Designing a helical minibinder against a cupin domain

The target was a cupin type-2 domain-containing protein from Pseudomonadota, and the sequence used may represent just one domain of it.

Target sequence: MALKVHNLLDSINVTPGSVPKINLLMTDDLASDVYYFEANSVLDWHRHPNGDQVFYFMQGEGTFYLQEEGGAEESVAVKAGSVVLAPKGTWHKVVAGNATMVAAQATKAGAGMEQRG

Starting binder, 75 residues: SKAEREARLEELKEELMARFEELVEAADDLDEDELIEIMNEQIHALPPEDRALIEADGDFERKALKRMKEVNAQK

Here is the predicted structure of the unmutated complex.
Amino acid sequence: MALKVHNLLDSINVTPGSVPKINLLMTDDLASDVYYFEANSVLDWHRHPNGDQVFYFMQGEGTFYLQEEGGAEESVAVKAGSVVLAPKGTWHKVVAGNATMVAAQATKAGAGMEQRG
Amino acid sequence: SKAEREARLEELKEELMARFEELVEAADDLDEDELIEIMNEQIHALPPEDRALIEADGDFERKALKRMKEVNAQK
């Protein structure tokens, strides 16, 4: 595999009305993706049953929500430089503030995904 | 139902894999970023319900990329 670099801030690509996952790379061990959020957009409640996921917030501001199965909902404000873990099996939701937000993620390979409801 | 979702998922995997192979066969040499871009574009064009099924599988994207690399190398 050749040495490669991705710069997520050079060409921010917001899709009106949705927050599609843009996969950047995959190996047998992990995948890394970027989300470009338009203002006030939502990456709705979901979880990864078989692996941890970490978010790195690169630009903008928003709120990260987490809920353990059977537990109370928690939330934190996020901004450029924030790093948040979505542990295996826990529900999470991400909401952009009043401007474009860029979030990257790294996820264990084979973690899967389940949307809530 | 679970059985209906599983049947739909298998149908989607077959359709997408055939499409990926077709696109890779038709192109000049592709690098890995171009293969991933093809995969992203095809998955993102799916109706949201179908996209959620593919993403929930956990392994499809990784296995698809491996197969696309094999096809690319053999043409």

The site comprised a stretch of target strand from I22 to M26 and nearby loop residues, including K4, P20, K21, T27, D28 and several between A109 and Q115. The binder faced it mainly with helices 2 and 4. All structures and binding outcomes here were computed, and none was tested by experiment. Each variant was made from the running best and compared with it.

The first variant combined L35M and E61R. Binder L35, in helix 2, had no steady target contact, while E61, in helix 4, formed a salt bridge with target K21 and packed against M26. Predicted binding was stronger, and this became the running best. M35 made no steady contact either, and R61 still leaned on M26 but put a positive charge beside K21. Binder E55 now paired with that lysine, perhaps offsetting the repulsion, and binder I36 gained contact with target L24.

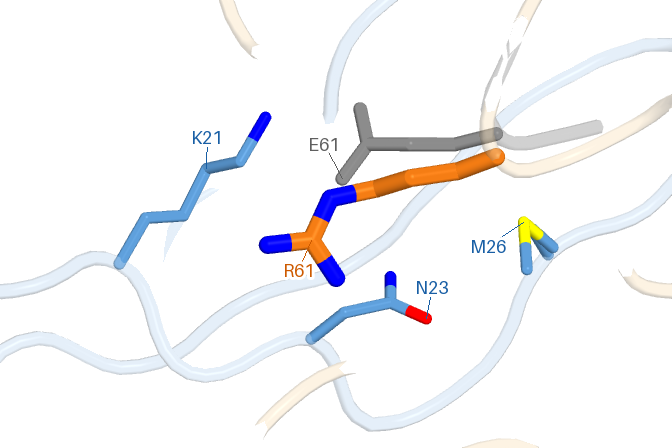
E61R is shown with target K21, N23 and M26, with the old side chain gray, the new one orange and target residues blue. Throughout, dashed lines are the polar contacts of just the one model drawn; the text counts only contacts that most of the models share.

Next came M39E, N40L and K66R together. Binder M39 had rested against target M26, and K66 had formed a salt bridge with target D28. Binder N40 lay against target I22 and N23 and hydrogen-bonded to the N23 backbone. The variant was far less likely to bind, by the model, which could not place it reliably. Putting a charge beside a methionine and removing a backbone hydrogen bond were both plausible costs, but the swaps were not separated.

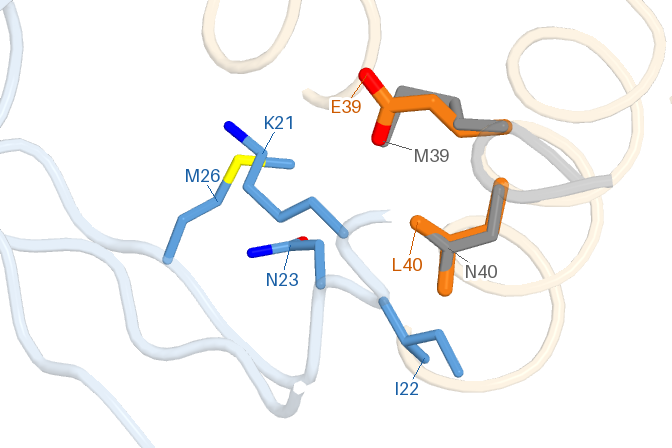
N40L and M39E are shown with target K21, I22, N23 and M26, with the variant laid onto the earlier design's pose.

R62Y changed a helix 4 arginine that only grazed target M26, T27, D28, A109 and G110. Predicted binding became far weaker, and no dependable complex emerged. A rigid aromatic ring may not fit between these loops, where a flexible, charged side chain could.

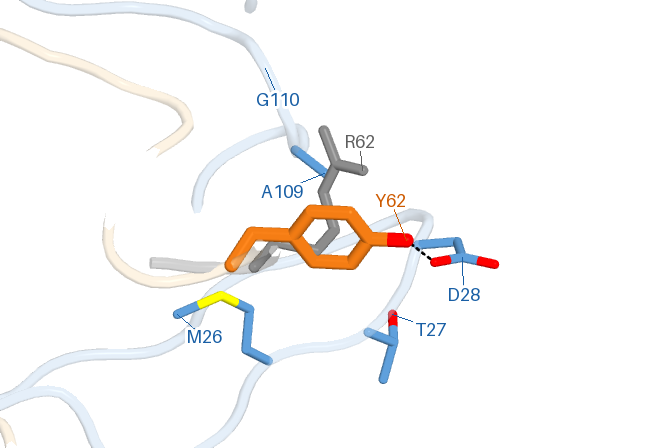
R62Y is shown with target M26, T27, D28, A109 and G110.

R61E restored the original glutamate in place of the arginine beside target K21 and M26. Predicted binding was essentially unchanged, and the running best kept R61. E61 recovered its salt bridge with K21 while binder E55 lost its own, so the lysine seemed to be trading partners. Binder I36 also gained contact with target M26, and N40 a hydrogen bond to N23. Since this variant differed from the start only by L35M, that swap probably accounted for the earlier gain, though the contacts did not show how.

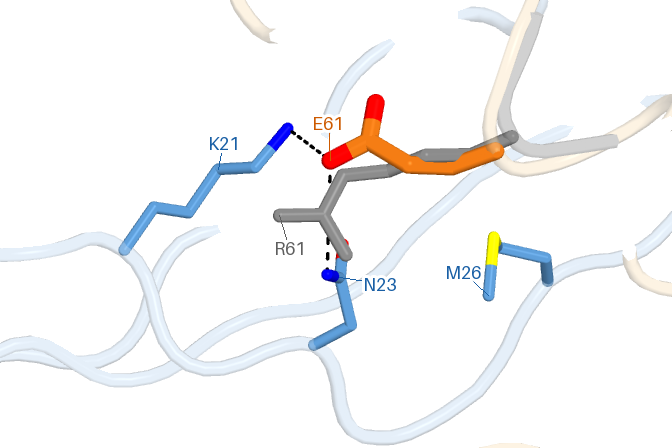
R61E is shown with target K21, N23 and M26.

N40W replaced the binder asparagine that lay along target I22 and N23 and bonded to the strand's backbone. By the model, this variant was much less likely to bind, and its position on the target was uncertain. Like the leucine tried earlier, tryptophan lacks the small amide that pairs so readily with an exposed backbone, and its bulk may have added to the problem.

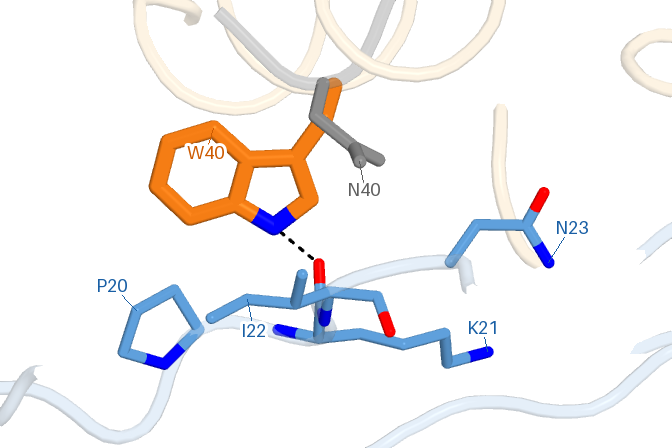
N40W is shown with target P20, K21, I22 and N23.

H44N altered a helix 2 histidine that packed against target P20 and I22 and hydrogen-bonded to the K21 backbone. Predicted binding was far stronger, and the variant became the running best. N44 kept the hydrogen bond and the P20 contact but gave up I22. In helix 4, binder R62 now settled against target D28 and formed a salt bridge. The smaller side chain may have let the binder seat itself better while preserving the backbone bond.

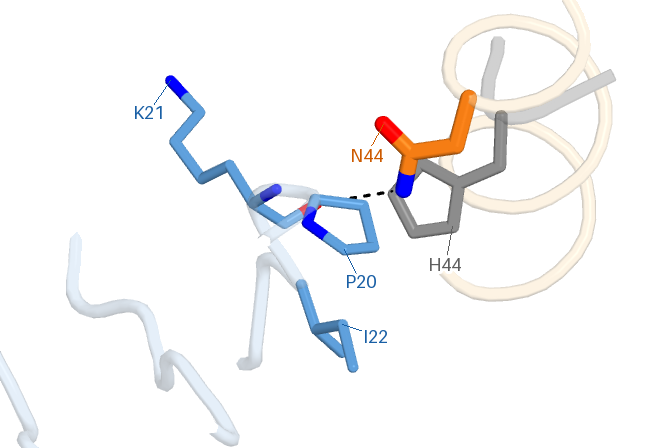
H44N is shown with target P20, K21 and I22.

S1G and N72Q changed the binder's first residue and a position late in helix 4, neither in steady contact with the target. The model saw no real difference in binding, and the swaps were dropped. The new residues also stayed clear of the interface.

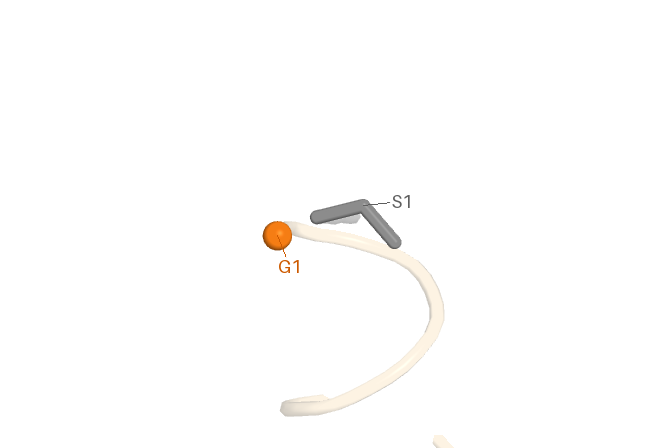
S1G is shown, with no target residue close enough to be drawn.

R62Q replaced the binder arginine now paired with target D28. This weakened predicted binding. Q62 packed against target M26 and hydrogen-bonded to the T27 backbone, but these contacts apparently did not make up for the lost salt bridge.

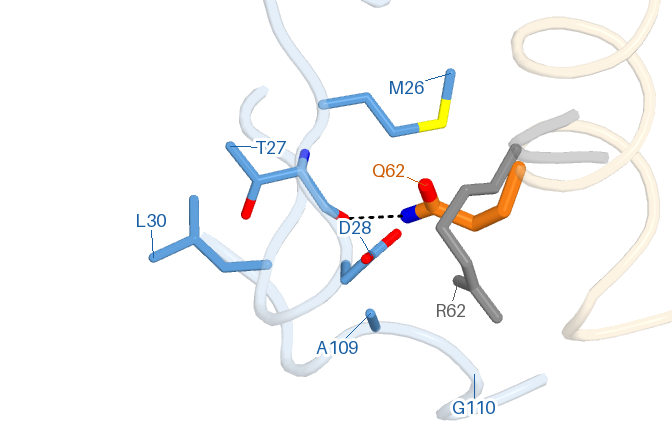
R62Q is shown with target M26, T27, D28, L30, A109 and G110.

The following variant paired R62Q with D33N. Binder R62 had engaged target D28, while binder D33, in helix 2, had packed against target K4 and formed a salt bridge with it. Predicted binding was far weaker, a larger loss than with R62Q alone. Q62 made the same contacts as before, and N33 only brushed target K4, H6 and L24. Asparagine is nearly the same shape as aspartate, so the added loss pointed to the missing negative charge.

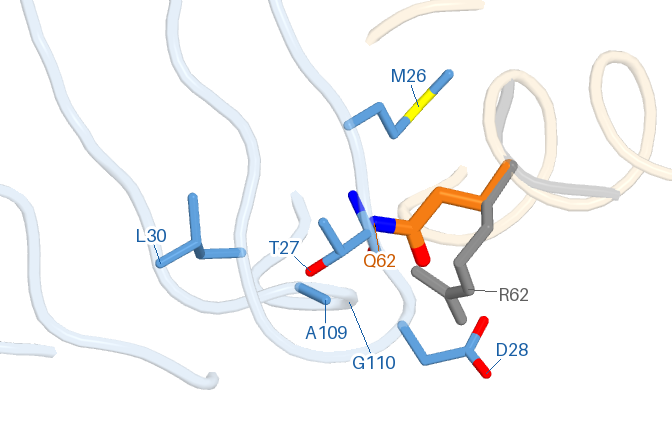
R62Q is shown with target M26, T27, D28, L30, A109 and G110.

D33Q, N44Q and R61M were then made together. Binder D33 had paired with target K4, N44 had touched P20 and bonded to the K21 backbone, and R61 had lain beside K21 and M26. The result was far less likely to bind, by the model, with no trustworthy binding arrangement. Neutralizing position 33 was again a suspect, and the longer amide at 44 may have misplaced the backbone bond, but no single swap could be blamed.

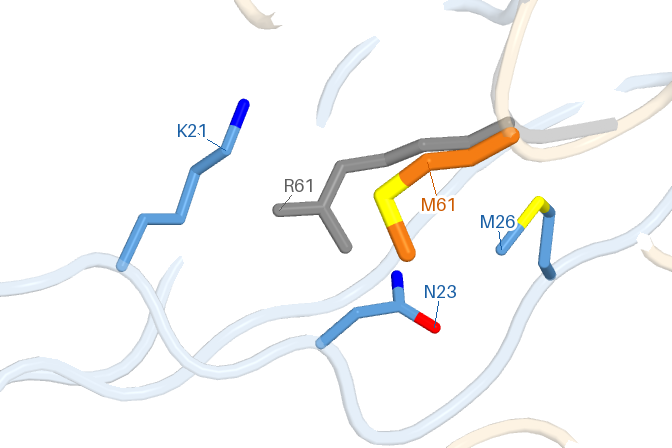
R61M is shown with target K21, N23 and M26.

Q42H and K66R changed a binder glutamine with no steady target contact and the lysine paired with target D28. Predicted binding held level, and neither swap was kept. H42 made no steady contact, and R66 preserved the salt bridge. Either positive side chain seemed to serve, which suggested that the earlier loss with M39E, N40L and K66R came from the helix 2 swaps.

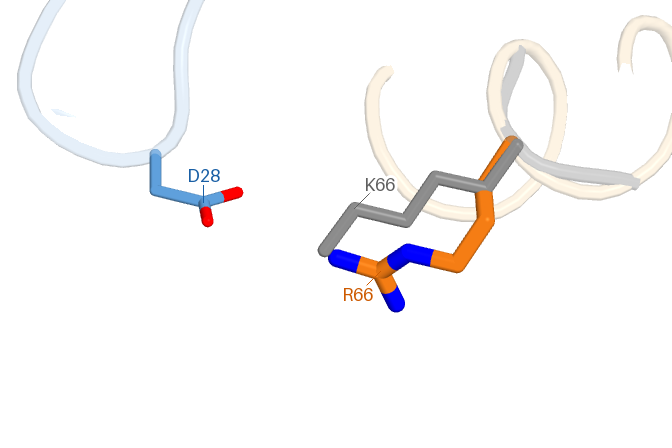
K66R is shown with target D28.

Another variant joined I36L with R61E. Binder I36 had packed against target N23, L24 and M26, and R61 had sat near K21 and against M26. Predicted binding was weaker. L36 only skimmed the strand from N23 to M26, while E61 paired with K21 and both E61 and R62 touched M26. R61E had been neutral in an earlier background, so I36L was the likelier cause. Leucine branches farther from the backbone than isoleucine and may fit this surface less closely.

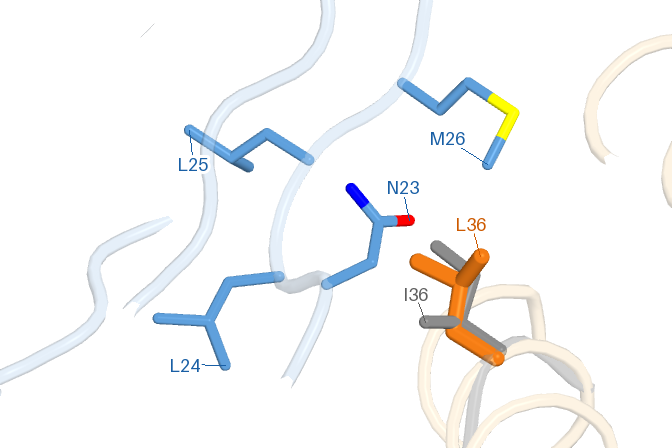
I36L is shown with target N23, L24, L25 and M26.

G58I and L65R replaced a binder loop glycine that lightly touched target G110 and G112, and a helix 4 leucine that packed against M26. The model rated binding far less likely and found no convincing placement. Isoleucine could have crowded the target loop or strained the binder's turn, and arginine put a charge into a hydrophobic contact. Either might have been enough.

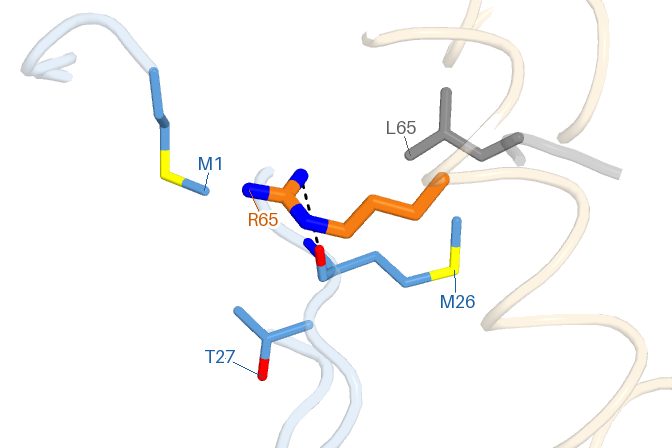
L65R is shown with target M1, M26 and T27.

E55L, D59L and R62A removed charges from helices 3 and 4. Binder E55 had paired with target K21, D59 had grazed G110, and R62 had paired with D28. Predicted binding fell steeply. L55, L59 and A62 packed against K21, G110 and M26, respectively. Binder R61 gained a salt bridge with the target's own D33, while binder L65 lost contact with M26. The new packing was apparently a poor exchange for the original charge pairs.

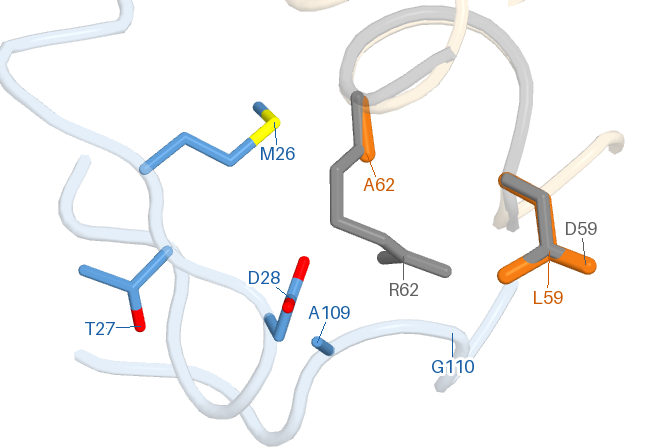
R62A and D59L are shown with target M26, T27, D28, A109 and G110.

S1G was also tried alone, at the binder terminus that made no steady target contact. It left predicted binding about the same and was not kept. The glycine likewise stayed away from the target.

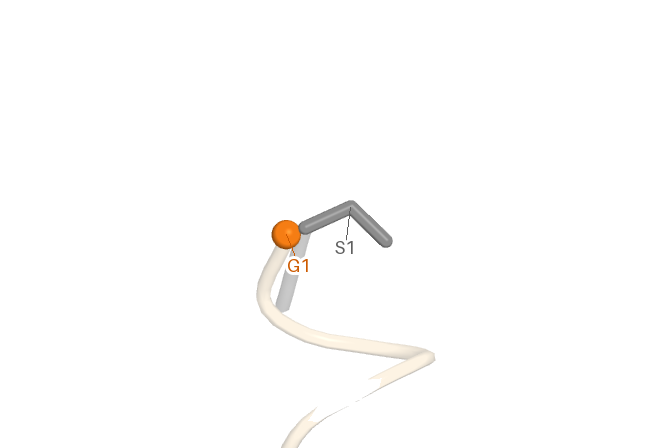
S1G is shown, with no target residue near enough to be drawn.

L9G, E14R and E15Q changed helix 1 residues, none of which touched the target steadily. Predicted binding grew stronger, and this became the running best. The new residues made no steady contacts either, but binder E55 now packed against target M113 and formed a backbone-to-backbone hydrogen bond with it. A small shift in the helical bundle might have been responsible, although the contacts revealed neither the mechanism nor which swap mattered.

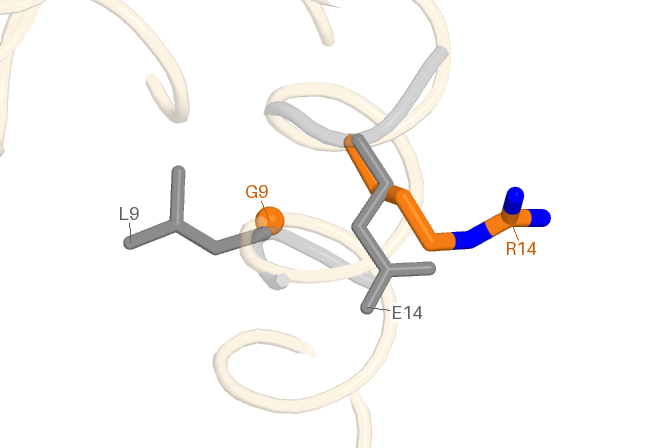
L9G and E14R are shown, with no target residue close enough to be drawn.

That variant was the best overall. It carried L9G, E14R, E15Q, L35M, H44N and E61R, its interface was modelled with confidence, and its predicted binding was far stronger than that of the starting design.

Final binder: SKAEREARGEELKRQLMARFEELVEAADDLDEDEMIEIMNEQINALPPEDRALIEADGDFRRKALKRMKEVNAQK

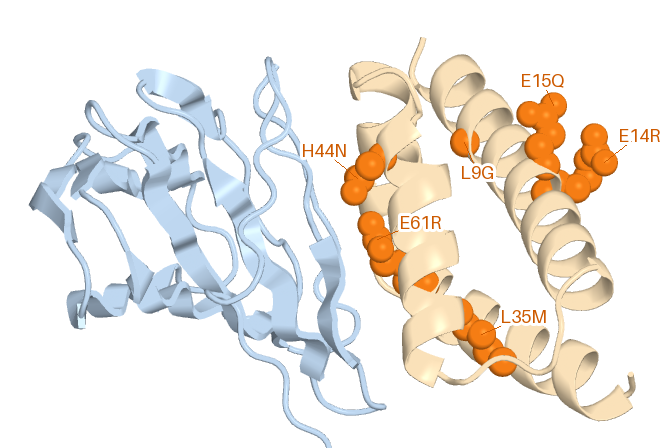
The whole final complex is shown with the target pale blue, the binder pale orange and side chains that differ from the start as orange spheres.

Against this target, the predictions favored asparagines at binder positions 40 and 44, hydrogen-bonding to the backbone of target N23 and K21. They favored hydrophobic packing around target M26, with isoleucine at 36 and leucine at 65. They also favored complementary charges, with binder D33 facing target K4, R62 facing D28 and, less clearly isolated, E55 facing K21. Position 61 tolerated either glutamate or arginine, and position 66 either lysine or arginine. The changes to avoid, by the model, were a bulky replacement at 40, a neutral residue at 33 or 62 and, on the evidence of combined swaps only, leucine at 36 or a charge at 39 or 65, beside target M26.